The target is an ArnR1-like winged helix-turn-helix protein from Nitrososphaerota, and the binder is a nanobody, numbered here sequentially rather than by an antibody scheme. All structures and outcomes are model predictions, untested by experiment.

Target sequence: MKPYRSRLKIVLDILTAISEESGKVSKILLYANLSYDRLMKYLNELLEKGLIEEEMGEYRLTEKGYRFLEELRRAEKLAEAFGFKF

Starting nanobody: EVQLQASGGGFVQPGGSLRLSCAASGSISYFADIGWFRQAPGKEREFVSAISVGSDGDSYYADSVKGRFTISRDNSKNTVYLQMNSLRAEDTATYYCAPLTPRYYDGGKAYWGQGTQVTVSS

Predicted structure:
């Protein structure tokens, strides 16, 4: 059974994959370690919230998405510094 | 509405080969990458391979099939193929093809279709 990840950790992993690896769904799927069904649901949510956008079948972070990713990373580092995990 | 039809499955001995076809109707091949997935009984559907819609034609493979499977696209026939060589028992599954976009995703049987059965057994 795979280790559990919180929704925020999953979102962090997806946004990281898009920003640092690739905006192609097949690559995001491989990097984010999610089932296809779960990835589709998260991508739709991220699109609806304006955190990512689509162009020619690829995904990119919006300006809001980059700010959100930066704040999530800071929160994760802070939590880890006190011995907590996402 | 986009419709993809997977076909070409069958029974084959270990080490054998099969070629799957994914025929698209409508314009999906212009706007989305196409991916192959498979699902064995009791397991989650997993990614197998994908091919880019763009002119570069990039191909992507799950580690478990890399070197054995080859994906290709014939735009004149609006069809994507999956050549499966050196088949193993663990490749036994129902194979599905799908457009790689959340815009067409509903999670149900209308999206995935019937699939095509591949059975690798001695």
């Amino acid at each position: 059974m795979k280790p559990y990840r919180s929704r925020l950790k999953i979102v962090l992993d997806i946004l990281t994959a898009i920003s640092e690896e690739s905006g192609k769904v097949s690559k995001i799927l491989l990097y984010a370690n999610l089932s296809y069904d779960r990835l589709m649901k998260y991508l739709n949510e991220l699109l609806e919230k304006g955190l990512i956008e689509e162009e020619m079948g690829e995904y990119r972070l919006t300006e809001k998405g980059y700010r959100f990713l930066e704040e999530l990373r800071r929160a994760e580092k802070l939590a880890e510094a006190f011995g907590f995990k996402f | 509405e986009v419709q993809l039809q997977a076909s070409g499955g069958g029974f084959v001995q270990p080490g054998g080969s099969l070629r799957l076809s994914c025929a698209a109707s409508g314009s999906i091949s212009y706007f989305a990458d196409i991916g192959w997935f498979r699902q064995a009984p009791g397991k989650e559907r997993e990614f197998v391979s994908a091919i880019s819609v763009g002119s570069d034609g990039d191909s992507y493979y799950a580690d478990s099939v890399k070197g054995r499977f080859t994906i290709s696209r014939d735009n004149s026939k609006n069809t994507v193929y999956l050549q499966m060589n050196s088949l193993r028992a663990e490749d036994t599954a129902t194979y599905y093809c799908a457009p790689l976009t959340p815009r067409y995703y509903d999670g149900g049987k209308a999206y995935w279709g019937q699939g095509t059965q591949v059975t690798v057994s001695s």

The nanobody's CDR3 loop lies against the target's helical residues Tyr36, Asp37, Met40, Leu43 and Asn44. Framework residues Phe37 and Trp112 also meet the target's Tyr36, while Phe47 and Tyr60 cover parts of the target stretch from Lys24 to Leu30. Each trial alters the template, meaning the best design so far, and every change is in the binder.

How does R103T/Y105F affect the favourability of binding? In CDR3, Arg103 forms a salt bridge with the target's Glu54, and Tyr105 lies against Tyr36, Asp37 and Met40, hydrogen-bonding to Asp37. Predicted favourability drops sharply, and no reliable pose emerges. A charge and a hydrogen-bonding hydroxyl disappear together, so neither change can be blamed alone.

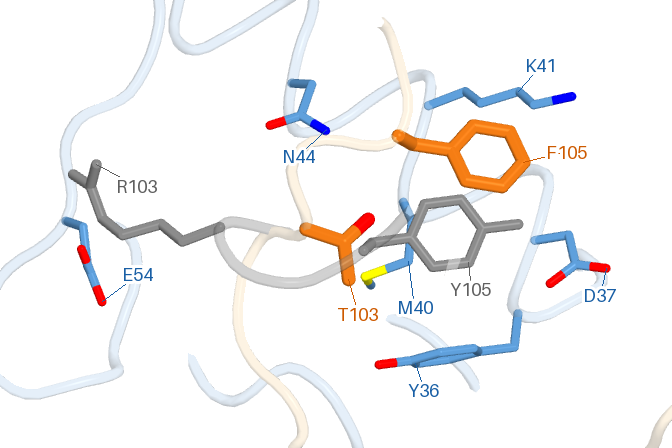
R103T/Y105F overlaid on the template's pose near Tyr36, Asp37, Met40 and Glu54, with old side chains gray, new ones orange and target residues blue. Each close-up shows one of several predicted models, with close polar atoms joined by dashes; the text follows the consensus of the predictions, so the two can differ.

Does D33E/T101D gain or lose affinity? Asp33 in CDR1 pairs with the target's Lys24, while Thr101 in CDR3 grazes Tyr36, Met40 and Tyr59. It gains predicted affinity and becomes the template. Glu33 hydrogen-bonds to the target's Ser26 and the backbone of Val25 and Ser26, and Asp101 to Tyr59. The binder's Asp56 and Asp58 take over pairing with Lys24, and Ala32 meets the target's Gly57. Glutamate's longer reach may help, though the changes share the credit.

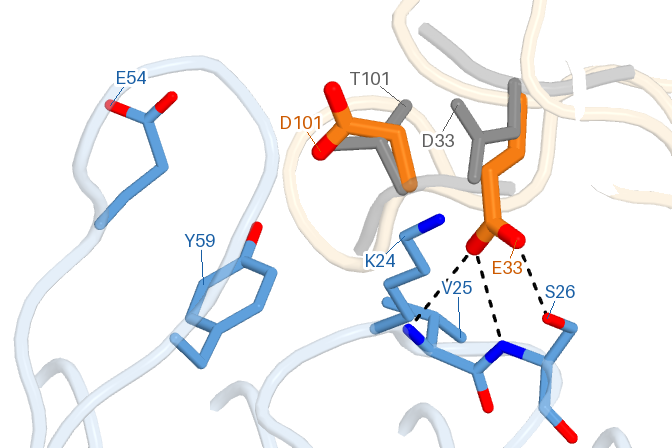
D33E/T101D beside the target's Lys24, Val25, Ser26 and Tyr59.

How does D56P/L100G compare with the template? Asp56 in CDR2 bridges to the target's Lys24, and Leu100 in CDR3 rests against Val25, Ser26 and Tyr36. It probably underperforms by a wide margin, with no dependable binding position. Losing a charge pair, removing a hydrophobic side chain and altering two loop backbones could all contribute.

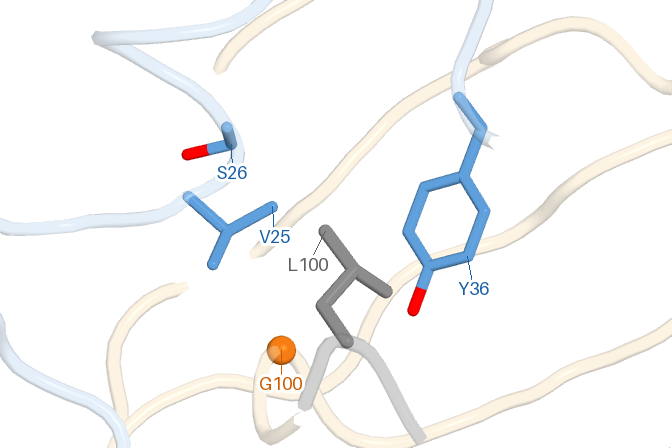
L100G beside the target's Val25, Ser26 and Tyr36.

With Y105H, is binding tightened or loosened? Tyr105 covers the target's Tyr36, Asp37 and Met40 and hydrogen-bonds to Asp37. Seemingly neither, in the model, so the template stays. His105 still touches Asp37 and Met40 but lacks the hydrogen bond, and neither it nor the binder's Tyr111 now packs against Tyr36. A smaller polar ring apparently suffices.

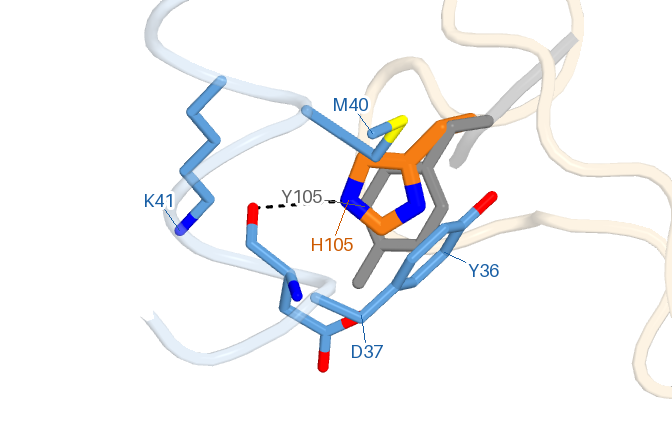
Y105H among the target's Tyr36, Asp37, Met40 and Lys41.

What does P102A/D106L do to the favourability of binding? In CDR3, Pro102 sits against the target's Met40, Leu43 and Tyr59 and makes a backbone hydrogen bond to Asn44, while Asp106 has no lasting contact. Predicted favourability goes down. Ala102 only brushes Met40 and Tyr59, Leu106 finds no partner, and the binder's Tyr111 lets go of Tyr36. An underfilled hydrophobic patch is plausible, though the pair does not isolate it.

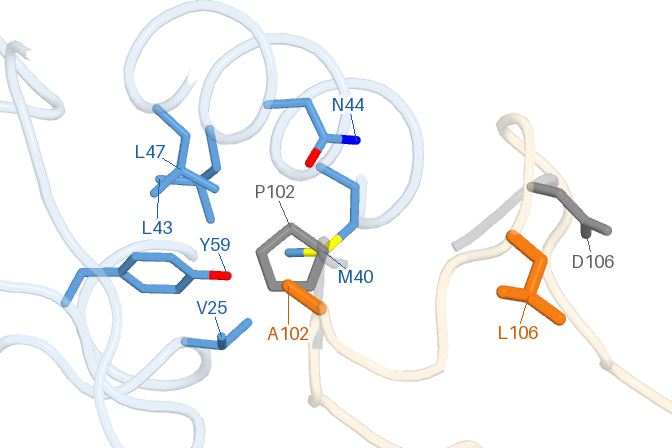
P102A/D106L near the target's Met40, Leu43, Asn44 and Tyr59.

Is affinity gained or lost with P99Q/L100D? Pro99 in CDR3 hydrogen-bonds through its backbone to the target's Tyr36, and Leu100 touches Val25, Ser26 and Tyr36. Much predicted affinity is lost, and the model cannot place the binder with confidence. Burying a carboxylate against valine and tyrosine is likely costly, and removing proline may also slacken the loop.

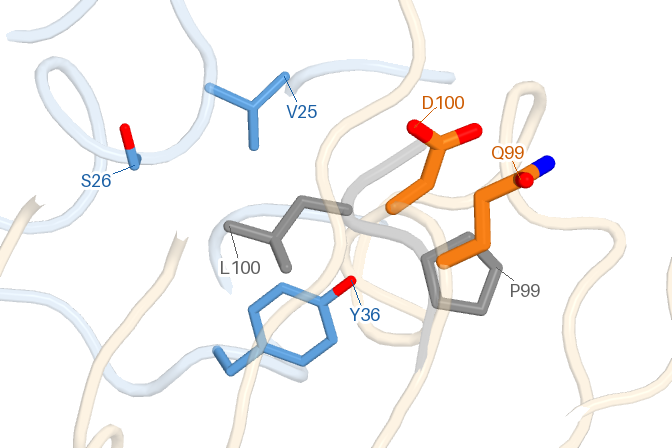
P99Q/L100D overlaid on the template's pose beside the target's Val25, Ser26 and Tyr36.

How does P102L measure up? Pro102 contacts the target's Met40, Leu43 and Tyr59, with its backbone bonded to Asn44. It probably outperforms the template, and takes its place. Leu102 nestles against Met40, Leu43 and Asn44. The larger hydrophobic side chain seems to fill this helical surface well enough to outweigh the lost hydrogen bond.

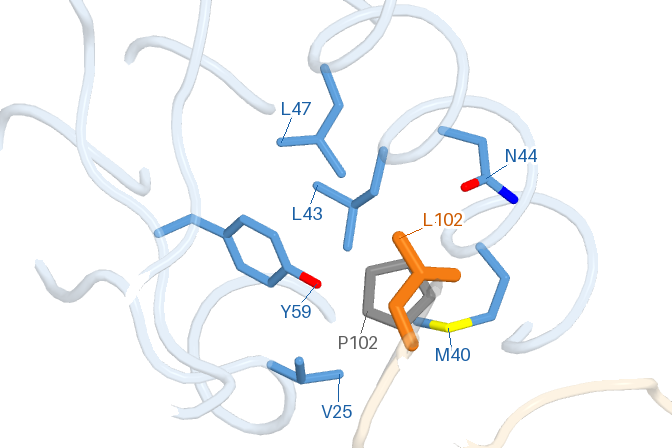
P102L among the target's Met40, Leu43, Asn44 and Tyr59.

Does D101I tighten or loosen binding? In the new template, Asp101 only skims the target's Tyr36 and Gly57. The prediction is looser binding. Ile101 makes just glancing contacts, while the binder's Asp58 and Tyr60 lose their salt bridge and hydrogen bond to Lys24. A bulky side chain here may shift the binder without finding a pocket of its own.

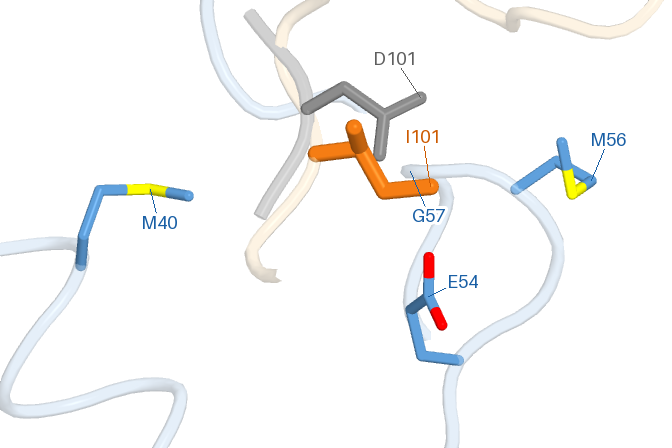
D101I near the target's Met40, Glu54, Met56 and Gly57.

How is the favourability of binding affected by L102A? Leu102 lies against the target's Met40, Leu43 and Asn44. It goes down in the model. Ala102 loses Leu43 and merely grazes Met40, Asn44 and Tyr59. With leucine ahead of both proline and alanine, this site appears to reward hydrophobic bulk.

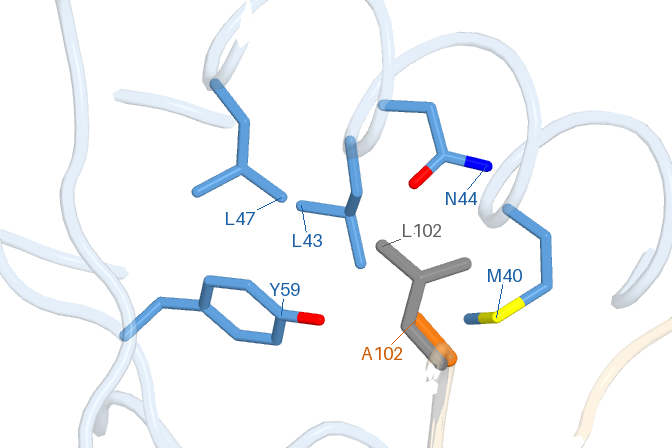
L102A beside the target's Met40, Leu43, Asn44 and Leu47.

Does the R103H variant gain or lose affinity? Arg103 pairs with the target's Glu54 and leans on Met56. Neither; predicted affinity is about unchanged, and the template stays. His103 keeps only a faint contact with Glu54. The salt bridge seems to add little, as is common where water competes for the charges.

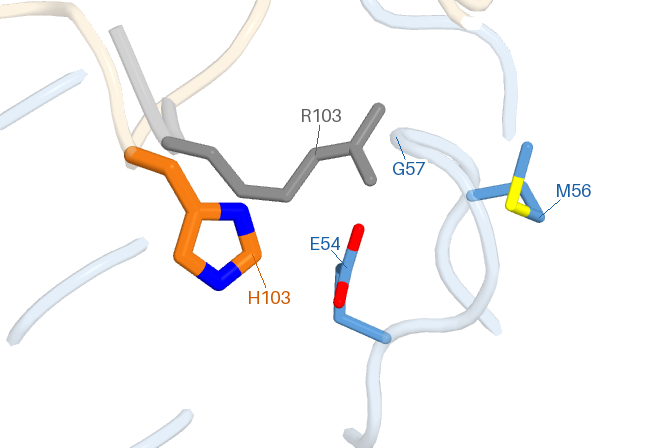
R103H near the target's Glu54, Met56 and Gly57.

How does E33S/Y105M fare against the template? Glu33 hydrogen-bonds to the target's Val25 and Ser26, and Tyr105 spans Tyr36, Asp37 and Met40. It probably falls far short, with no trustworthy pose. Serine is likely too short to reach the target backbone, and methionine has no ring, but their effects cannot be separated.

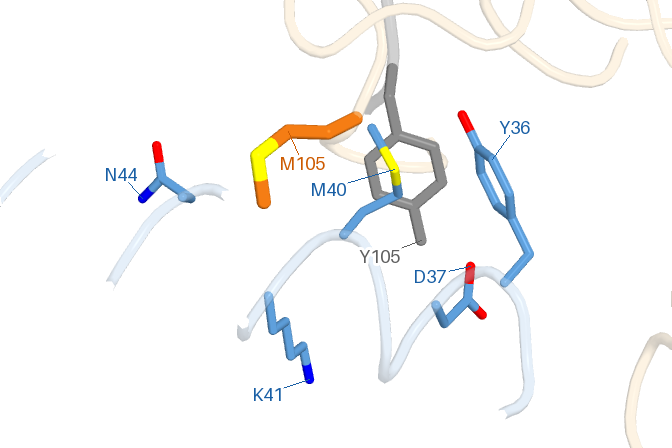
Y105M beside the target's Tyr36, Asp37 and Met40.

Is binding tighter or looser with L100I? Leu100 touches the target's Val25, Ser26 and Tyr36. Neither, by the look of the prediction, and leucine is kept. Ile100 gives up Ser26 but holds Val25 and Tyr36, suggesting that an aliphatic side chain of the same size can do the job.

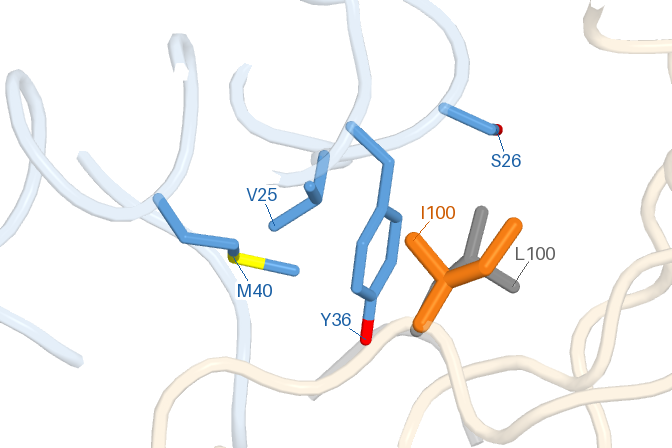
L100I among the target's Val25, Ser26, Tyr36 and Met40.

What happens to the favourability of binding with A32S/R103F? Ala32 in CDR1 rests on the target's Gly57, and Arg103 engages Glu54 and Met56. It is predicted to be essentially unaffected, leaving the template in place. Ser32 keeps the Gly57 contact, while Phe103 has no persistent partner. The arginine again looks dispensable.

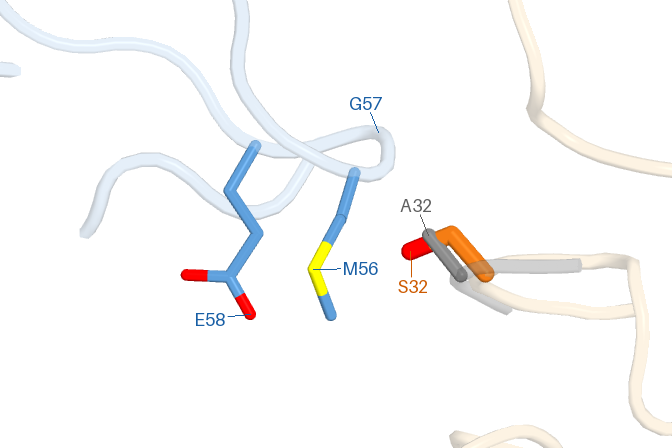
A32S beside the target's Met56, Gly57 and Glu58.

Does L100H bring a gain or a loss of affinity? Leu100 sits between the target's Val25, Ser26 and Tyr36. A large loss is predicted. His100 touches the same residues, yet the binder's Leu102 leaves Leu43, Tyr105 loses its hydrogen bond to Asp37, and Glu33 fits less closely against Ser26. A rigid polar ring probably suits this hydrophobic spot poorly and displaces its neighbours.

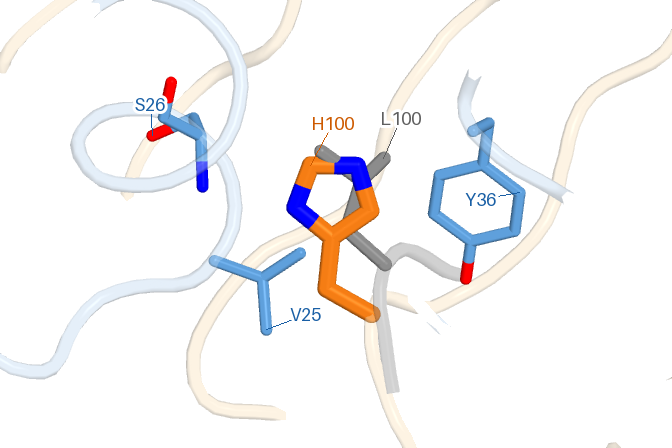
L100H among the target's Val25, Ser26 and Tyr36.

How does R103K/D106L compare with the template? Arg103 contacts the target's Glu54 and Met56, while Asp106 holds on to nothing. It probably does better, and is carried forward. Lys103 makes no lasting contact, Leu106 now reaches the target's Asn44, and Pro99's backbone bond to Tyr36 is lost. The new leucine contact may help, but neither change is tried alone, and Leu106 made no such contact when paired with Ala102.

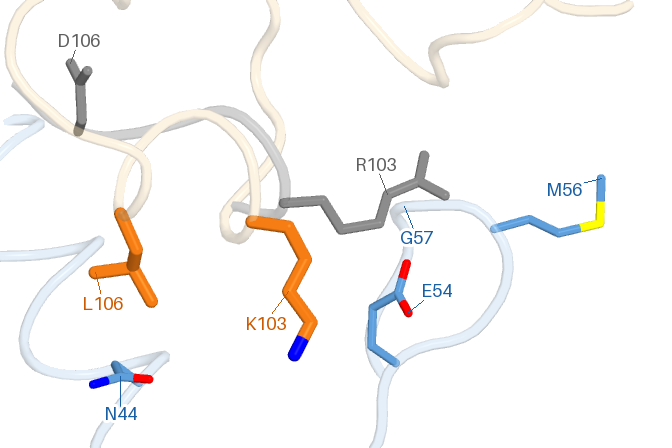
R103K/D106L near the target's Asn44, Glu54 and Met56.

With Y30R/S52D, does binding tighten or loosen? Tyr30 in CDR1 has no regular target contact, and Ser52 in CDR2 hydrogen-bonds to the target's Lys24. It loosens, according to the model. Arg30 also stays clear of the target, while Asp52 gains a salt bridge to Lys24 but sits close to the target's Glu58. Repulsion may outweigh the new pairing, though an indirect effect of Arg30 remains possible.

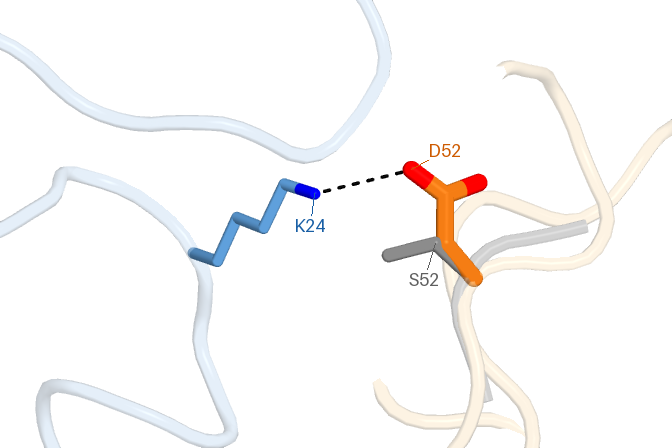
S52D beside the target's Lys24.

How does Y105I affect the favourability of binding? Tyr105 lies across the target's Tyr36, Asp37 and Met40, hydrogen-bonding to Asp37. Predicted favourability falls steeply. Ile105 retains Tyr36 and Met40 but abandons Asp37, and the binder's Tyr111 detaches from Tyr36. Since histidine is tolerated without the hydrogen bond, a flat, polar ring that covers Asp37 may be what matters.

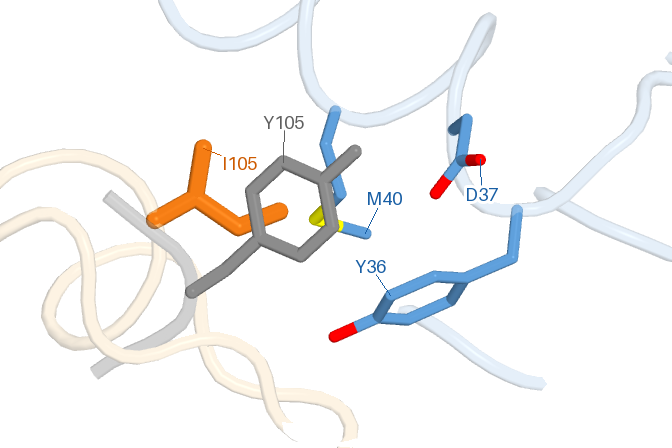
Y105I beside the target's Tyr36, Asp37 and Met40.

Does A110N gain or lose affinity? Ala110 in CDR3 makes no sustained contact with the target. Neither; computed affinity stays about level, and the template stands. Asn110 likewise touches nothing consistently, which probably explains the indifference.

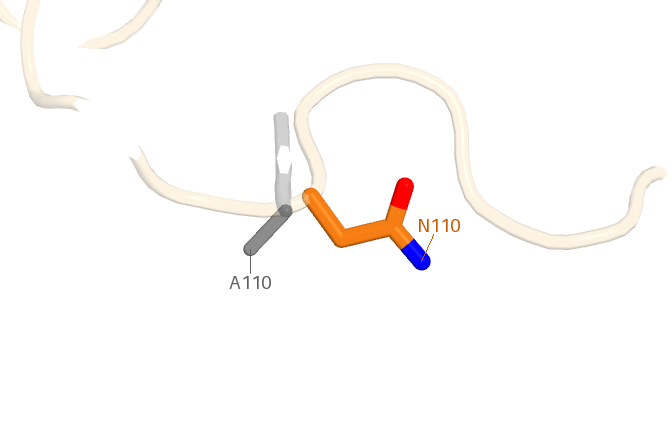
A110N, with no target residue near enough to draw.

How does A32G/D56L stand against the template? Ala32 meets the target's Gly57, and Asp56 forms a salt bridge with Lys24. It probably underperforms. Gly32 only brushes the target's Met56, and Leu56 has no stable partner. Either the missing methyl group or the missing charge could be responsible.

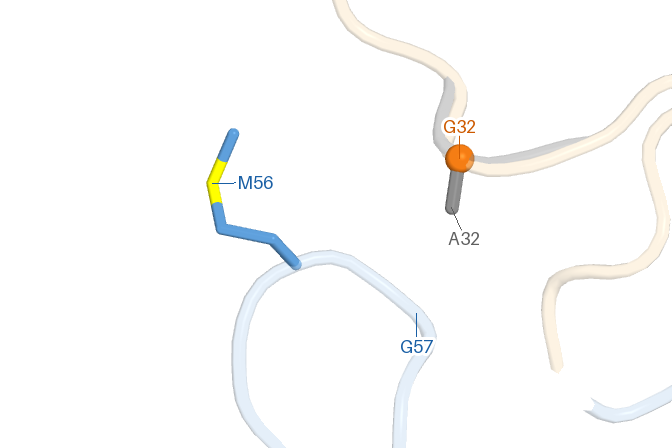
A32G near the target's Met56 and Gly57.

The best design overall carries D33E/T101D/P102L/R103K/D106L. It is predicted to bind far better than the starting nanobody, with a confidently modelled interface.

Final nanobody: EVQLQASGGGFVQPGGSLRLSCAASGSISYFAEIGWFRQAPGKEREFVSAISVGSDGDSYYADSVKGRFTISRDNSKNTVYLQMNSLRAEDTATYYCAPLDLKYYLGGKAYWGQGTQVTVSS

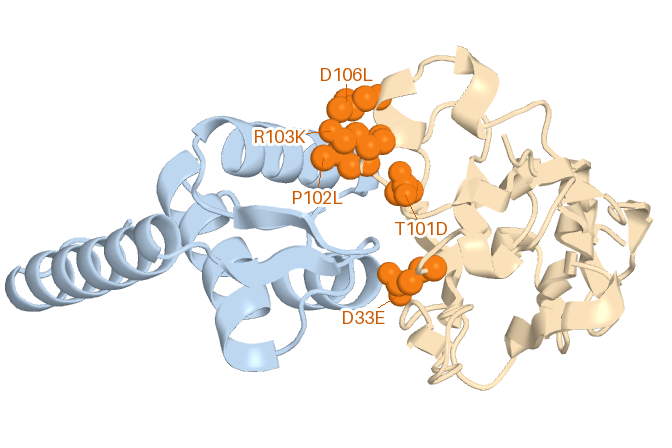
The final complex, with the target pale blue, the binder pale orange and side chains that differ from the start as orange spheres.

For this target, the predictions favor a hydrophobic CDR3 core with well-placed polar groups around it. Binder position 100 needs leucine or isoleucine against the target's Val25 and Tyr36, and position 102 does best with leucine against Met40, Leu43 and Asn44. Position 105 suits tyrosine or histidine over Asp37 and Met40, while the binder's Phe37, Tyr111 and Trp112 surround the target's Tyr36.

On the polar side, the favored design has Glu33 reaching the target's Val25 and Ser26, with Ser52, Asp56 and Tyr60 holding Lys24. It also sets Ala32 against the target's Gly57 and Leu106 against Asn44, though none of these positions was changed alone. Position 103 needs no salt bridge, and position 110 accepts alanine or asparagine.

The predictions argue against histidine at 100, isoleucine at 101 or 105, and alanine at 102. On the weaker evidence of paired changes, they also discourage glycine or aspartate at 100, shortening Glu33, replacing Asp56, and adding a negative charge near the target's Glu58.